Editing a nanobody against a Streptomyces helicase associated domain protein

The starting design is a 120-residue nanobody that sits across helices and a neighbouring strand of its target, a helicase associated domain protein from Streptomyces (possibly just one domain of it).

Target sequence: RLSKLGVQCDQAPPPAPAAARAAKAQAAFQRGLAALTQWVEKEGDRLVPRGAVVEVEVEVDGETEPAPVRLGVWMSNTKSRRDRLTAEQLDALRHLGMEWA

Starting nanobody: EVQLVESGGGVVQPGGSLRLSCAASGFTVSLSTMSWVRQAPGKGPEWVSSINGIEGIILYADSVKGRFTISRDNSKNTLYLQMNSLRPEDTALYYCAKEQISRDSPDIYSSQGTLVTVSS

Co-folded model of the target and the binder:
Amino acid sequence: RLSKLGVQCDQAPPPAPAAARAAKAQAAFQRGLAALTQWVEKEGDRLVPRGAVVEVEVEVDGETEPAPVRLGVWMSNTKSRRDRLTAEQLDALRHLGMEWA
Amino acid sequence: EVQLVESGGGVVQPGGSLRLSCAASGFTVSLSTMSWVRQAPGKGPEWVSSINGIEGIILYADSVKGRFTISRDNSKNTLYLQMNSLRPEDTALYYCAKEQISRDSPDIYSSQGTLVTVSS
Repeated sequence: RLSKLGVQCDQAPPPAPAAARAAKAQAAFQRGLAALTQWVEKEGDRLVPRGAVVEVEVEVDGETEPAPVRLGVWMSNTKSRRDRLTAEQLDALRHLGMEWA
Repeated sequence: EVQLVESGGGVVQPGGSLRLSCAASGFTVSLSTMSWVRQAPGKGPEWVSSINGIEGIILYADSVKGRFTISRDNSKNTLYLQMNSLRPEDTALYYCAKEQISRDSPDIYSSQGTLVTVSS
């Protein structure tokens, strides 16, 4: 239905309805994983403090901008919901040293 | 203007292979989180695989891991999905998608889709 590309926005087209929602949750997980990767490489520590914030580079209009990720909060939420993660998601976390995965 | 142009869909026998391409313009694929999503007839959309921005972290849905490979070619600004060992349940309309970060919230731009049919 909204798969038509006739929407009048010239800057960025609106998201396709159903496909956009499926990709969005995974994109958020990928962003948290990028922050965790940077944390582990910089700090070398599997324990992430609750207040940890990591800036990841994201694409905006053809360039990159830093975007803060509240990694401590993300880790706490991800851990509490670990039974909803796919095997692949858990394996990625375990590879980064998260033994609760 | 963001554009995603897909190609490579078609009809293939079980056990066969196809390579989907998603040529992008208006943004840089290697800086973006890119995804493949599919929708089988009569079903809701299913995330298939993602590769995130500069880090290049790749994840797959359990249903395709070991059979599908996501990749990108920065010189062509193009995303690929190599699909091997195809099964009838892989029949779907396949979309490539780009995460778009906005001031309010992240959004996803998705293509129109290309049909993959796996049947005898």

Nanobody residues Val37, Pro45, Tyr95 and Ile108 cover an alanine-rich helical stretch, while Thr33, Ser50, Asn52, Ile57 and Leu59 surround target Gln30. Target residues are always labelled as such, and numbering runs sequentially along each chain, without an antibody scheme. All structures and outcomes here are computed predictions about the interface, not measurements. Each mutant is made from the current lead, the best design so far.

1. Q: Glu99 rests on target Ala27 and forms a salt bridge with target Arg31. Does the p.Glu99Arg mutant retain less predicted affinity than the starting design?
A: Yes, far less. The nanobody cannot be placed reliably, probably because an attraction to target Arg31 becomes a repulsion.

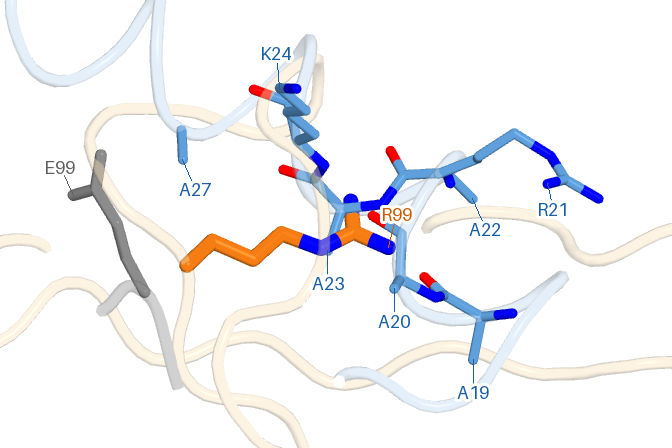
The p.Glu99Arg edit is overlaid on the earlier pose near target Ala23, Lys24 and Ala27, with the old side chain gray, the new one orange and target residues blue. Here and below, any dashes link polar atoms that lie close in one sampled model; the text follows the consensus of the predictions, so the two can differ.

2. Q: Ser50 lies against target Gln30, and Glu99 pairs with target Arg31. Does modelled binding survive p.Ser50Tyr + p.Glu99Tyr intact?
A: No, it weakens sharply, leaving no dependable pose. The lost charge pair or crowding by the rings could be responsible.

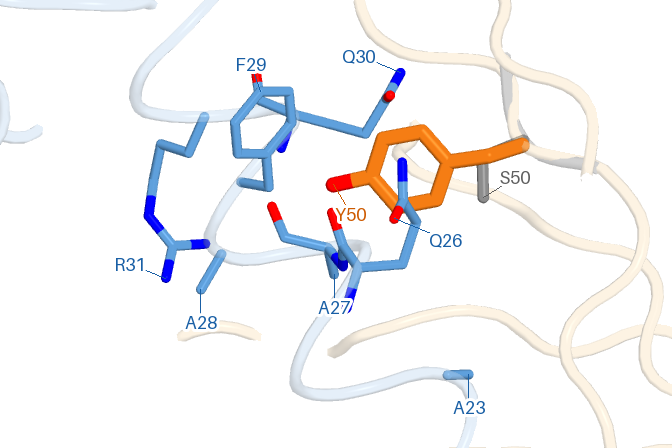
The p.Ser50Tyr edit is overlaid on the earlier pose near target Gln26, Ala27 and Gln30.

3. Q: Lys98 forms a salt bridge with target Glu59, while Gln100 has no lasting contact. Does p.Lys98Asn + p.Gln100Val hurt predicted binding?
A: Yes, badly. No clear binding mode emerges. Losing the positive charge is a plausible cause, though valine may contribute.

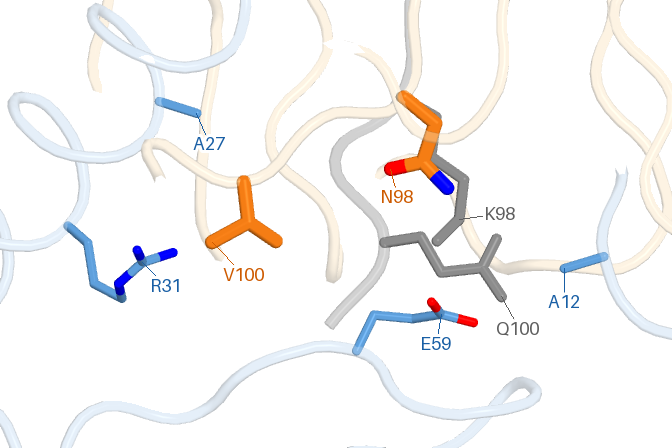
The p.Lys98Asn + p.Gln100Val edits are overlaid on the earlier pose near target Arg31 and Glu59.

4. Q: Ser32 grazes target Glu59, and Glu55 leans on target Ala34. Does p.Ser32Arg + p.Glu55Ala leave less predicted affinity than the current lead has?
A: Yes, much less, and the placement becomes uncertain. Arginine may not fit, or alanine may offer too little surface.

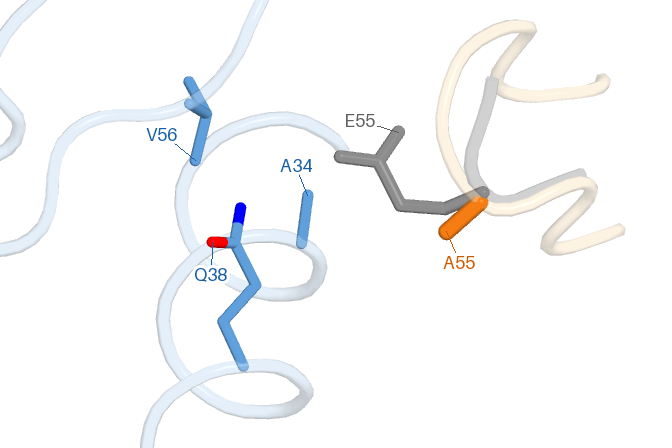
The p.Glu55Ala edit is overlaid on the earlier pose near target Ala34, Gln38 and Val56.

5. Q: Asn52 nestles against target Gln30 and hydrogen-bonds to its backbone. Does computed binding survive p.Asn52Arg intact?
A: No, it falls steeply, with no convincing complex. A long, charged side chain probably fits poorly where the compact amide sits.

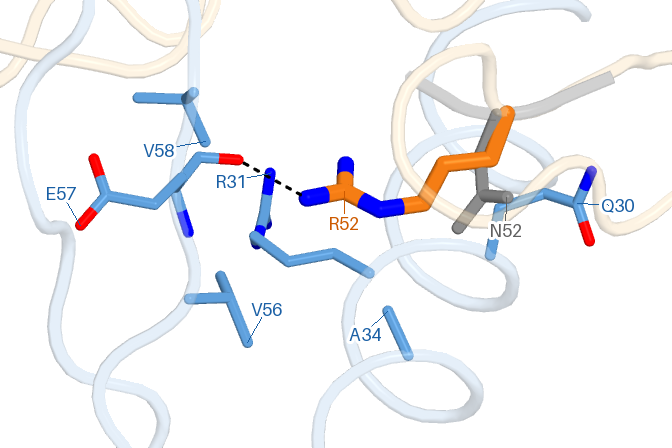
The p.Asn52Arg edit is shown with target Gln30, Arg31 and Ala34.

6. Q: Asn52 holds target Gln30, while Gln100 has no regular partner. Does p.Asn52Lys + p.Gln100Ile hurt modelled binding?
A: Yes, severely. The pose is again unresolved. Lysine may share arginine's problem of length and charge near target Arg31, although its effect is not isolated.

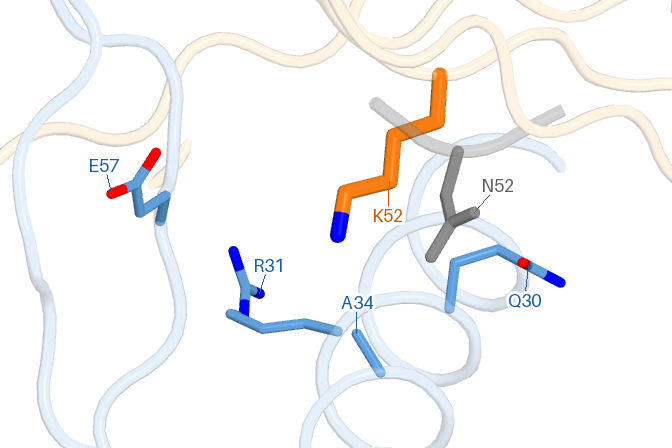
The p.Asn52Lys edit is shown with target Gln30, Arg31 and Ala34.

7. Q: Ser50 touches target Gln30, and Glu99 meets target Ala27 and Arg31. Does the p.Ser50Asn + p.Glu99Tyr mutant retain less predicted affinity?
A: Yes, far less, without a trustworthy pose. Every replacement of Glu99 so far accompanies a large loss, suggesting that its salt bridge matters.

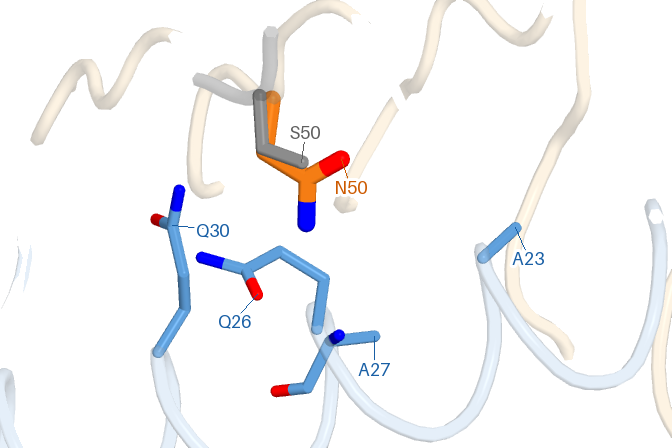
The p.Ser50Asn edit is shown with target Gln26, Ala27 and Gln30.

8. Q: Ile54 lies against target Glu57, and Pro106 against target Arg31. Does predicted binding survive p.Ile54Arg + p.Pro106Val intact?
A: Yes, it is about the same, so the starting design remains the current lead. Arg54 only brushes target Glu57, while the Val106 backbone hydrogen-bonds to target Lys24. The gain may offset the lost packing.

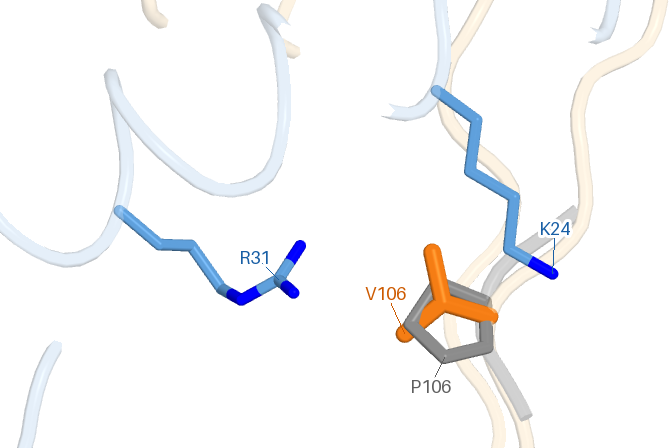
The p.Pro106Val edit is shown with target Lys24 and Arg31.

9. Q: Ile101 touches target Val58, and Ile108 covers target Ala20, Ala23 and Lys24. Does p.Ile101Val + p.Ile108Glu hurt computed binding?
A: Yes, greatly. No reliable arrangement is found. Burying a carboxylate against alanines is probably costly, and the shorter valine may also loosen the fit.

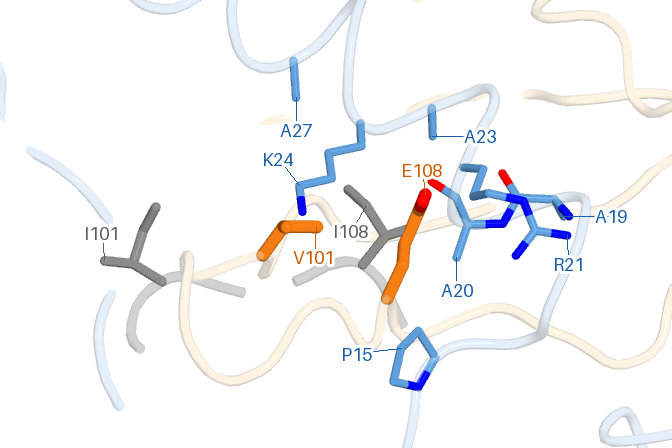
The p.Ile101Val + p.Ile108Glu edits are overlaid on the earlier pose near target Ala20, Ala23 and Lys24.

10. Q: Glu55 leans on target Ala34, and Pro106 on target Arg31. Does the p.Glu55Tyr + p.Pro106Thr mutant retain less predicted affinity?
A: No, it holds more and becomes the current lead. Tyr55 covers target Ala34 and Val56 and hydrogen-bonds to target Gln38 and the backbone of target Glu57. Thr106 rests on target Lys24, bonds to it through its own backbone, and hydrogen-bonds to target Arg31. Around target Gln30, Ser50's packing and Asn52's hydrogen bond disappear. A ring spanning helix and strand plausibly helps, but either edit could contribute.

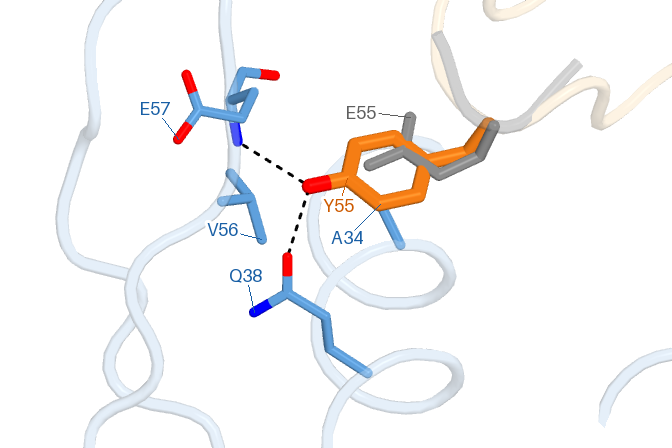
The p.Glu55Tyr edit is shown with target Ala34, Gln38, Val56 and Glu57.

11. Q: Ser32 skims target Glu59, and Ser50 now hydrogen-bonds to target Gln30. Does modelled binding survive p.Ser32Ala + p.Ser50Asp intact?
A: Yes, and it improves, so both edits are kept. Ala32 settles against target Glu59, and Asp50 adds packing on target Gln30 while preserving the hydrogen bond. Ile101 reaches target Val60, though Thr106 loses its bond to target Arg31. Together, these compact side chains appear to fit more closely.

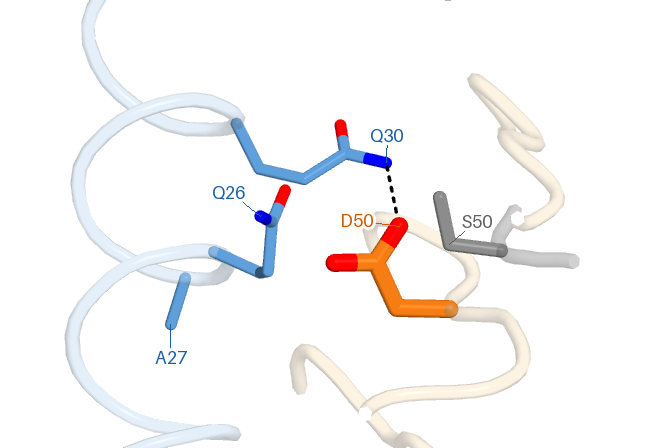
The p.Ser50Asp edit is shown with target Gln26, Ala27 and Gln30.

12. Q: Ile57 touches target Gln30, Leu33 and Ala34, and its backbone hydrogen-bonds to that glutamine. Does p.Ile57Thr hurt predicted binding?
A: No, it helps, and the edit joins the current lead. Thr57 keeps only the contacts with target Gln30, and Leu59 leaves target Leu33. These contacts do not explain the gain.

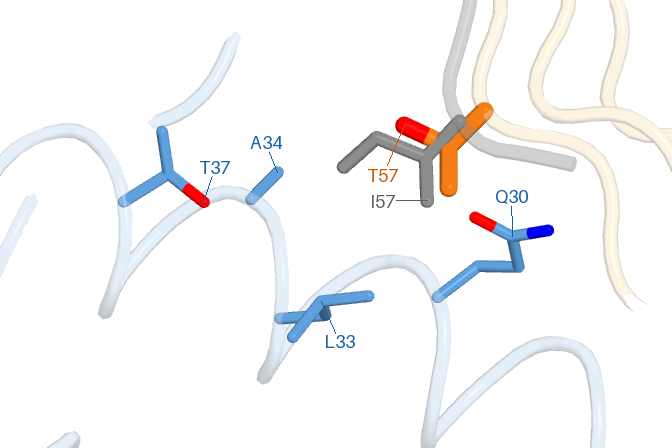
The p.Ile57Thr edit is shown with target Gln30, Leu33 and Ala34.

13. Q: Thr57 holds target Gln30, and Leu59 rests on target Phe29 and Glu88. Does the p.Thr57Glu + p.Leu59His mutant retain less computed affinity?
A: Yes, much less. Its position on the target is left in doubt. Added charge and polarity may suit this partly hydrophobic surface poorly.

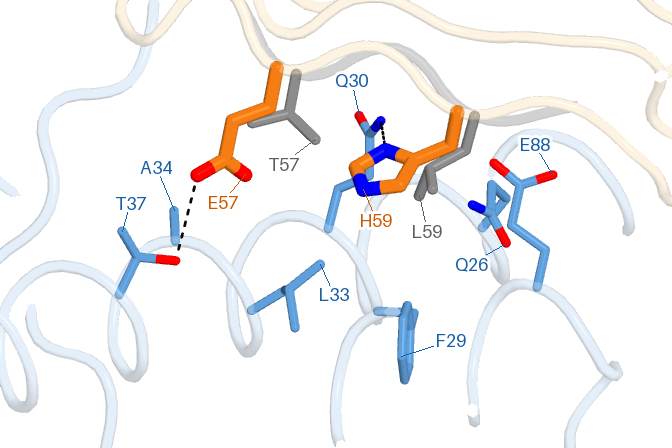
The p.Thr57Glu + p.Leu59His edits are shown with target Phe29, Gln30, Leu33 and Glu88.

14. Q: Ile51 scarcely reaches target Gln30, and Lys98 pairs with target Glu59. Does predicted binding survive p.Ile51Asn + p.Lys98Arg intact?
A: No, it weakens greatly. Asn51 stays marginal and Arg98 keeps the salt bridge, so their contacts give no explanation. Among other shifts, Val37 leaves target Ala23 and Ile101 leaves target Val60, hinting at an indirect effect.

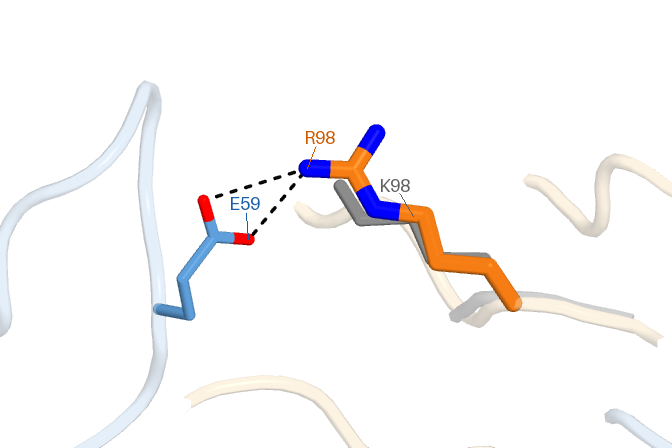
The p.Lys98Arg edit is shown with target Glu59.

15. Q: Leu31 lies across target Glu59 and Thr64, and Asn52 against target Gln30. Does p.Leu31Gly + p.Asn52Gln hurt modelled binding?
A: Yes, it hurts. Gln52 keeps its contact, but Gly31 only grazes target Glu59 and the nanobody shifts. Lys98 loses its salt bridge, while Arg103 gains one with target Glu65. Leucine's bulk may help seat this edge of the interface.

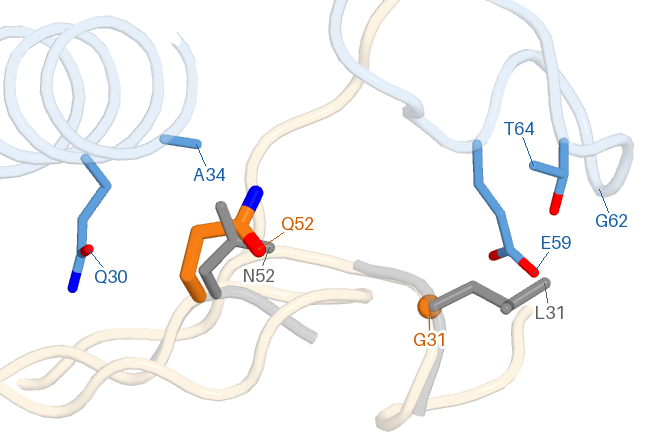
The p.Leu31Gly + p.Asn52Gln edits are shown with target Gln30, Glu59 and Thr64.

16. Q: Tyr55 covers target Ala34, Val56 and Glu57, hydrogen-bonding to that glutamate's backbone. Does the p.Tyr55Glu reversion retain less predicted affinity than the current lead?
A: Yes, far less. Glu55 reaches only target Ala34. This single edit isolates tyrosine's value, which probably lies in its strand contacts. Glutamate may also be repelled by target Glu57.

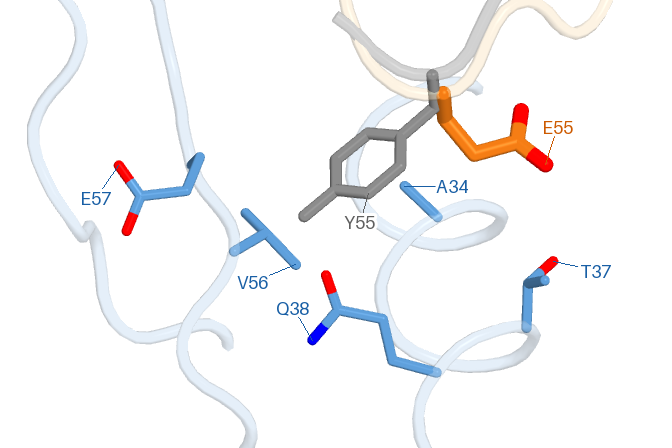
The p.Tyr55Glu edit is shown with target Ala34, Val56 and Glu57.

17. Q: Ile51 makes only glancing contact with target Gln30. Does computed binding survive p.Ile51Gln intact?
A: Yes, essentially unchanged, and the current lead keeps isoleucine. Gln51 is equally peripheral, suggesting that this side chain does little directly at the interface.

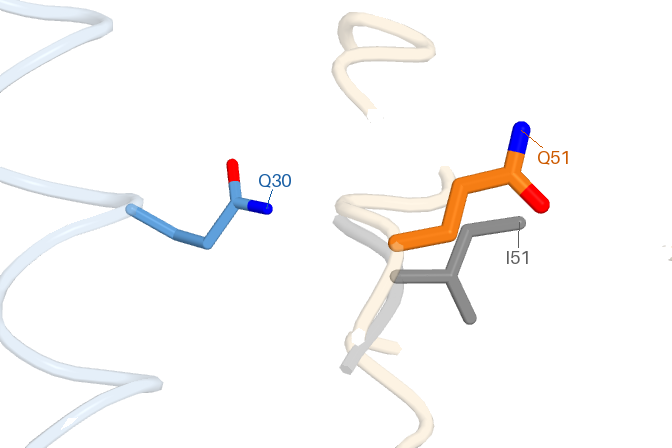
The p.Ile51Gln edit is shown with target Gln30.

18. Q: Tyr55 links target Ala34 in the helix with target Val56 and Glu57 in the strand. Does p.Tyr55Asn hurt predicted binding?
A: Yes, it does. Asn55 merely brushes target Ala34 and Thr37. Its amide can form hydrogen bonds, but the side chain seems too short to reach the strand.

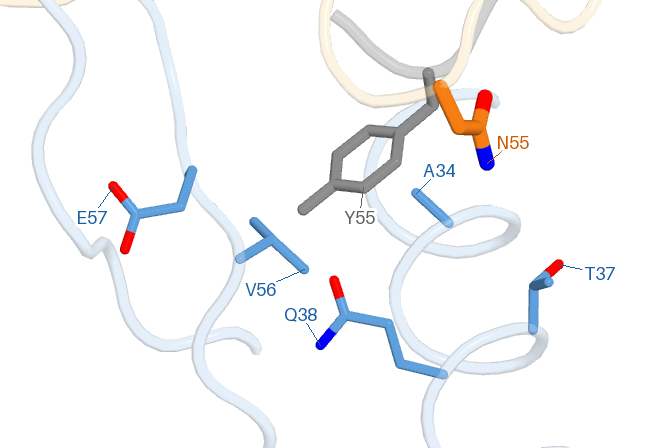
The p.Tyr55Asn edit is shown with target Ala34, Thr37, Val56 and Glu57.

19. Q: Tyr55 spans target Ala34, Val56 and Glu57, while Ile108 covers target Ala20, Ala23 and Lys24. Does the p.Tyr55Leu + p.Ile108Met mutant retain less modelled affinity?
A: Yes, it retains less. Leu55 meets target Ala34 and Thr37 but misses the strand, and Met108 loses target Ala20. Hydrophobicity without the matching shape appears insufficient, though the edits' effects cannot be separated.

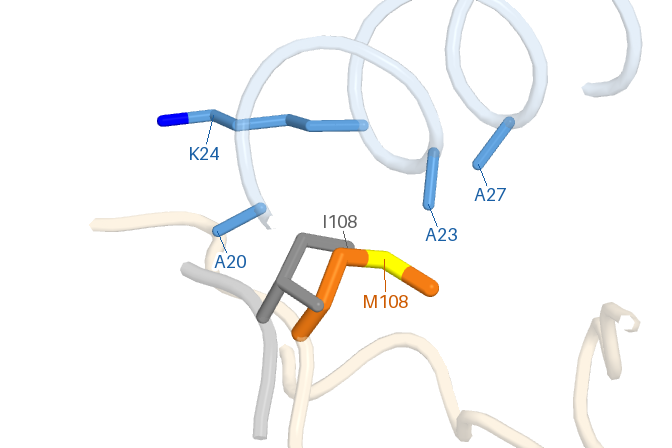
The p.Ile108Met edit is shown with target Ala20, Ala23 and Lys24.

The best design overall is mutant 12, which carries p.Ser32Ala + p.Ser50Asp + p.Glu55Tyr + p.Ile57Thr + p.Pro106Thr. It is predicted to bind far better than the start, with a confidently modelled interface.

Final nanobody: EVQLVESGGGVVQPGGSLRLSCAASGFTVSLATMSWVRQAPGKGPEWVSDINGIYGTILYADSVKGRFTISRDNSKNTLYLQMNSLRPEDTALYYCAKEQISRDSTDIYSSQGTLVTVSS

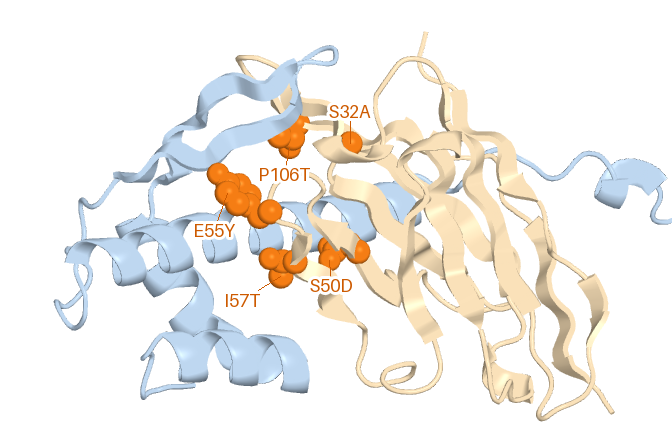
The final complex shows the target in pale blue and the nanobody in pale orange, with side chains that differ from the start as orange spheres.

The predictions favor a binder that engages both the target's helices and its strand. The clearest preference is tyrosine at binder position 55, whose ring spans target Ala34 and Val56 while its hydroxyl reaches the backbone of target Glu57. Around target Gln30, they favor compact polar residues: Asn52, Thr57 and Asp50, the last tested only alongside Ala32. They also favor keeping Glu99 opposite target Arg31. Paired edits suggest retaining Lys98 opposite target Glu59, along with hydrophobic packing from Leu31, Leu59, Ile101 and Ile108.

The predictions argue against long positive side chains at binder position 52, removing the acid at 99, and shortening the side chain at 55. More tentatively, they disfavor glycine at 31 and a negative charge at 108, which faces the target's alanine-rich helix.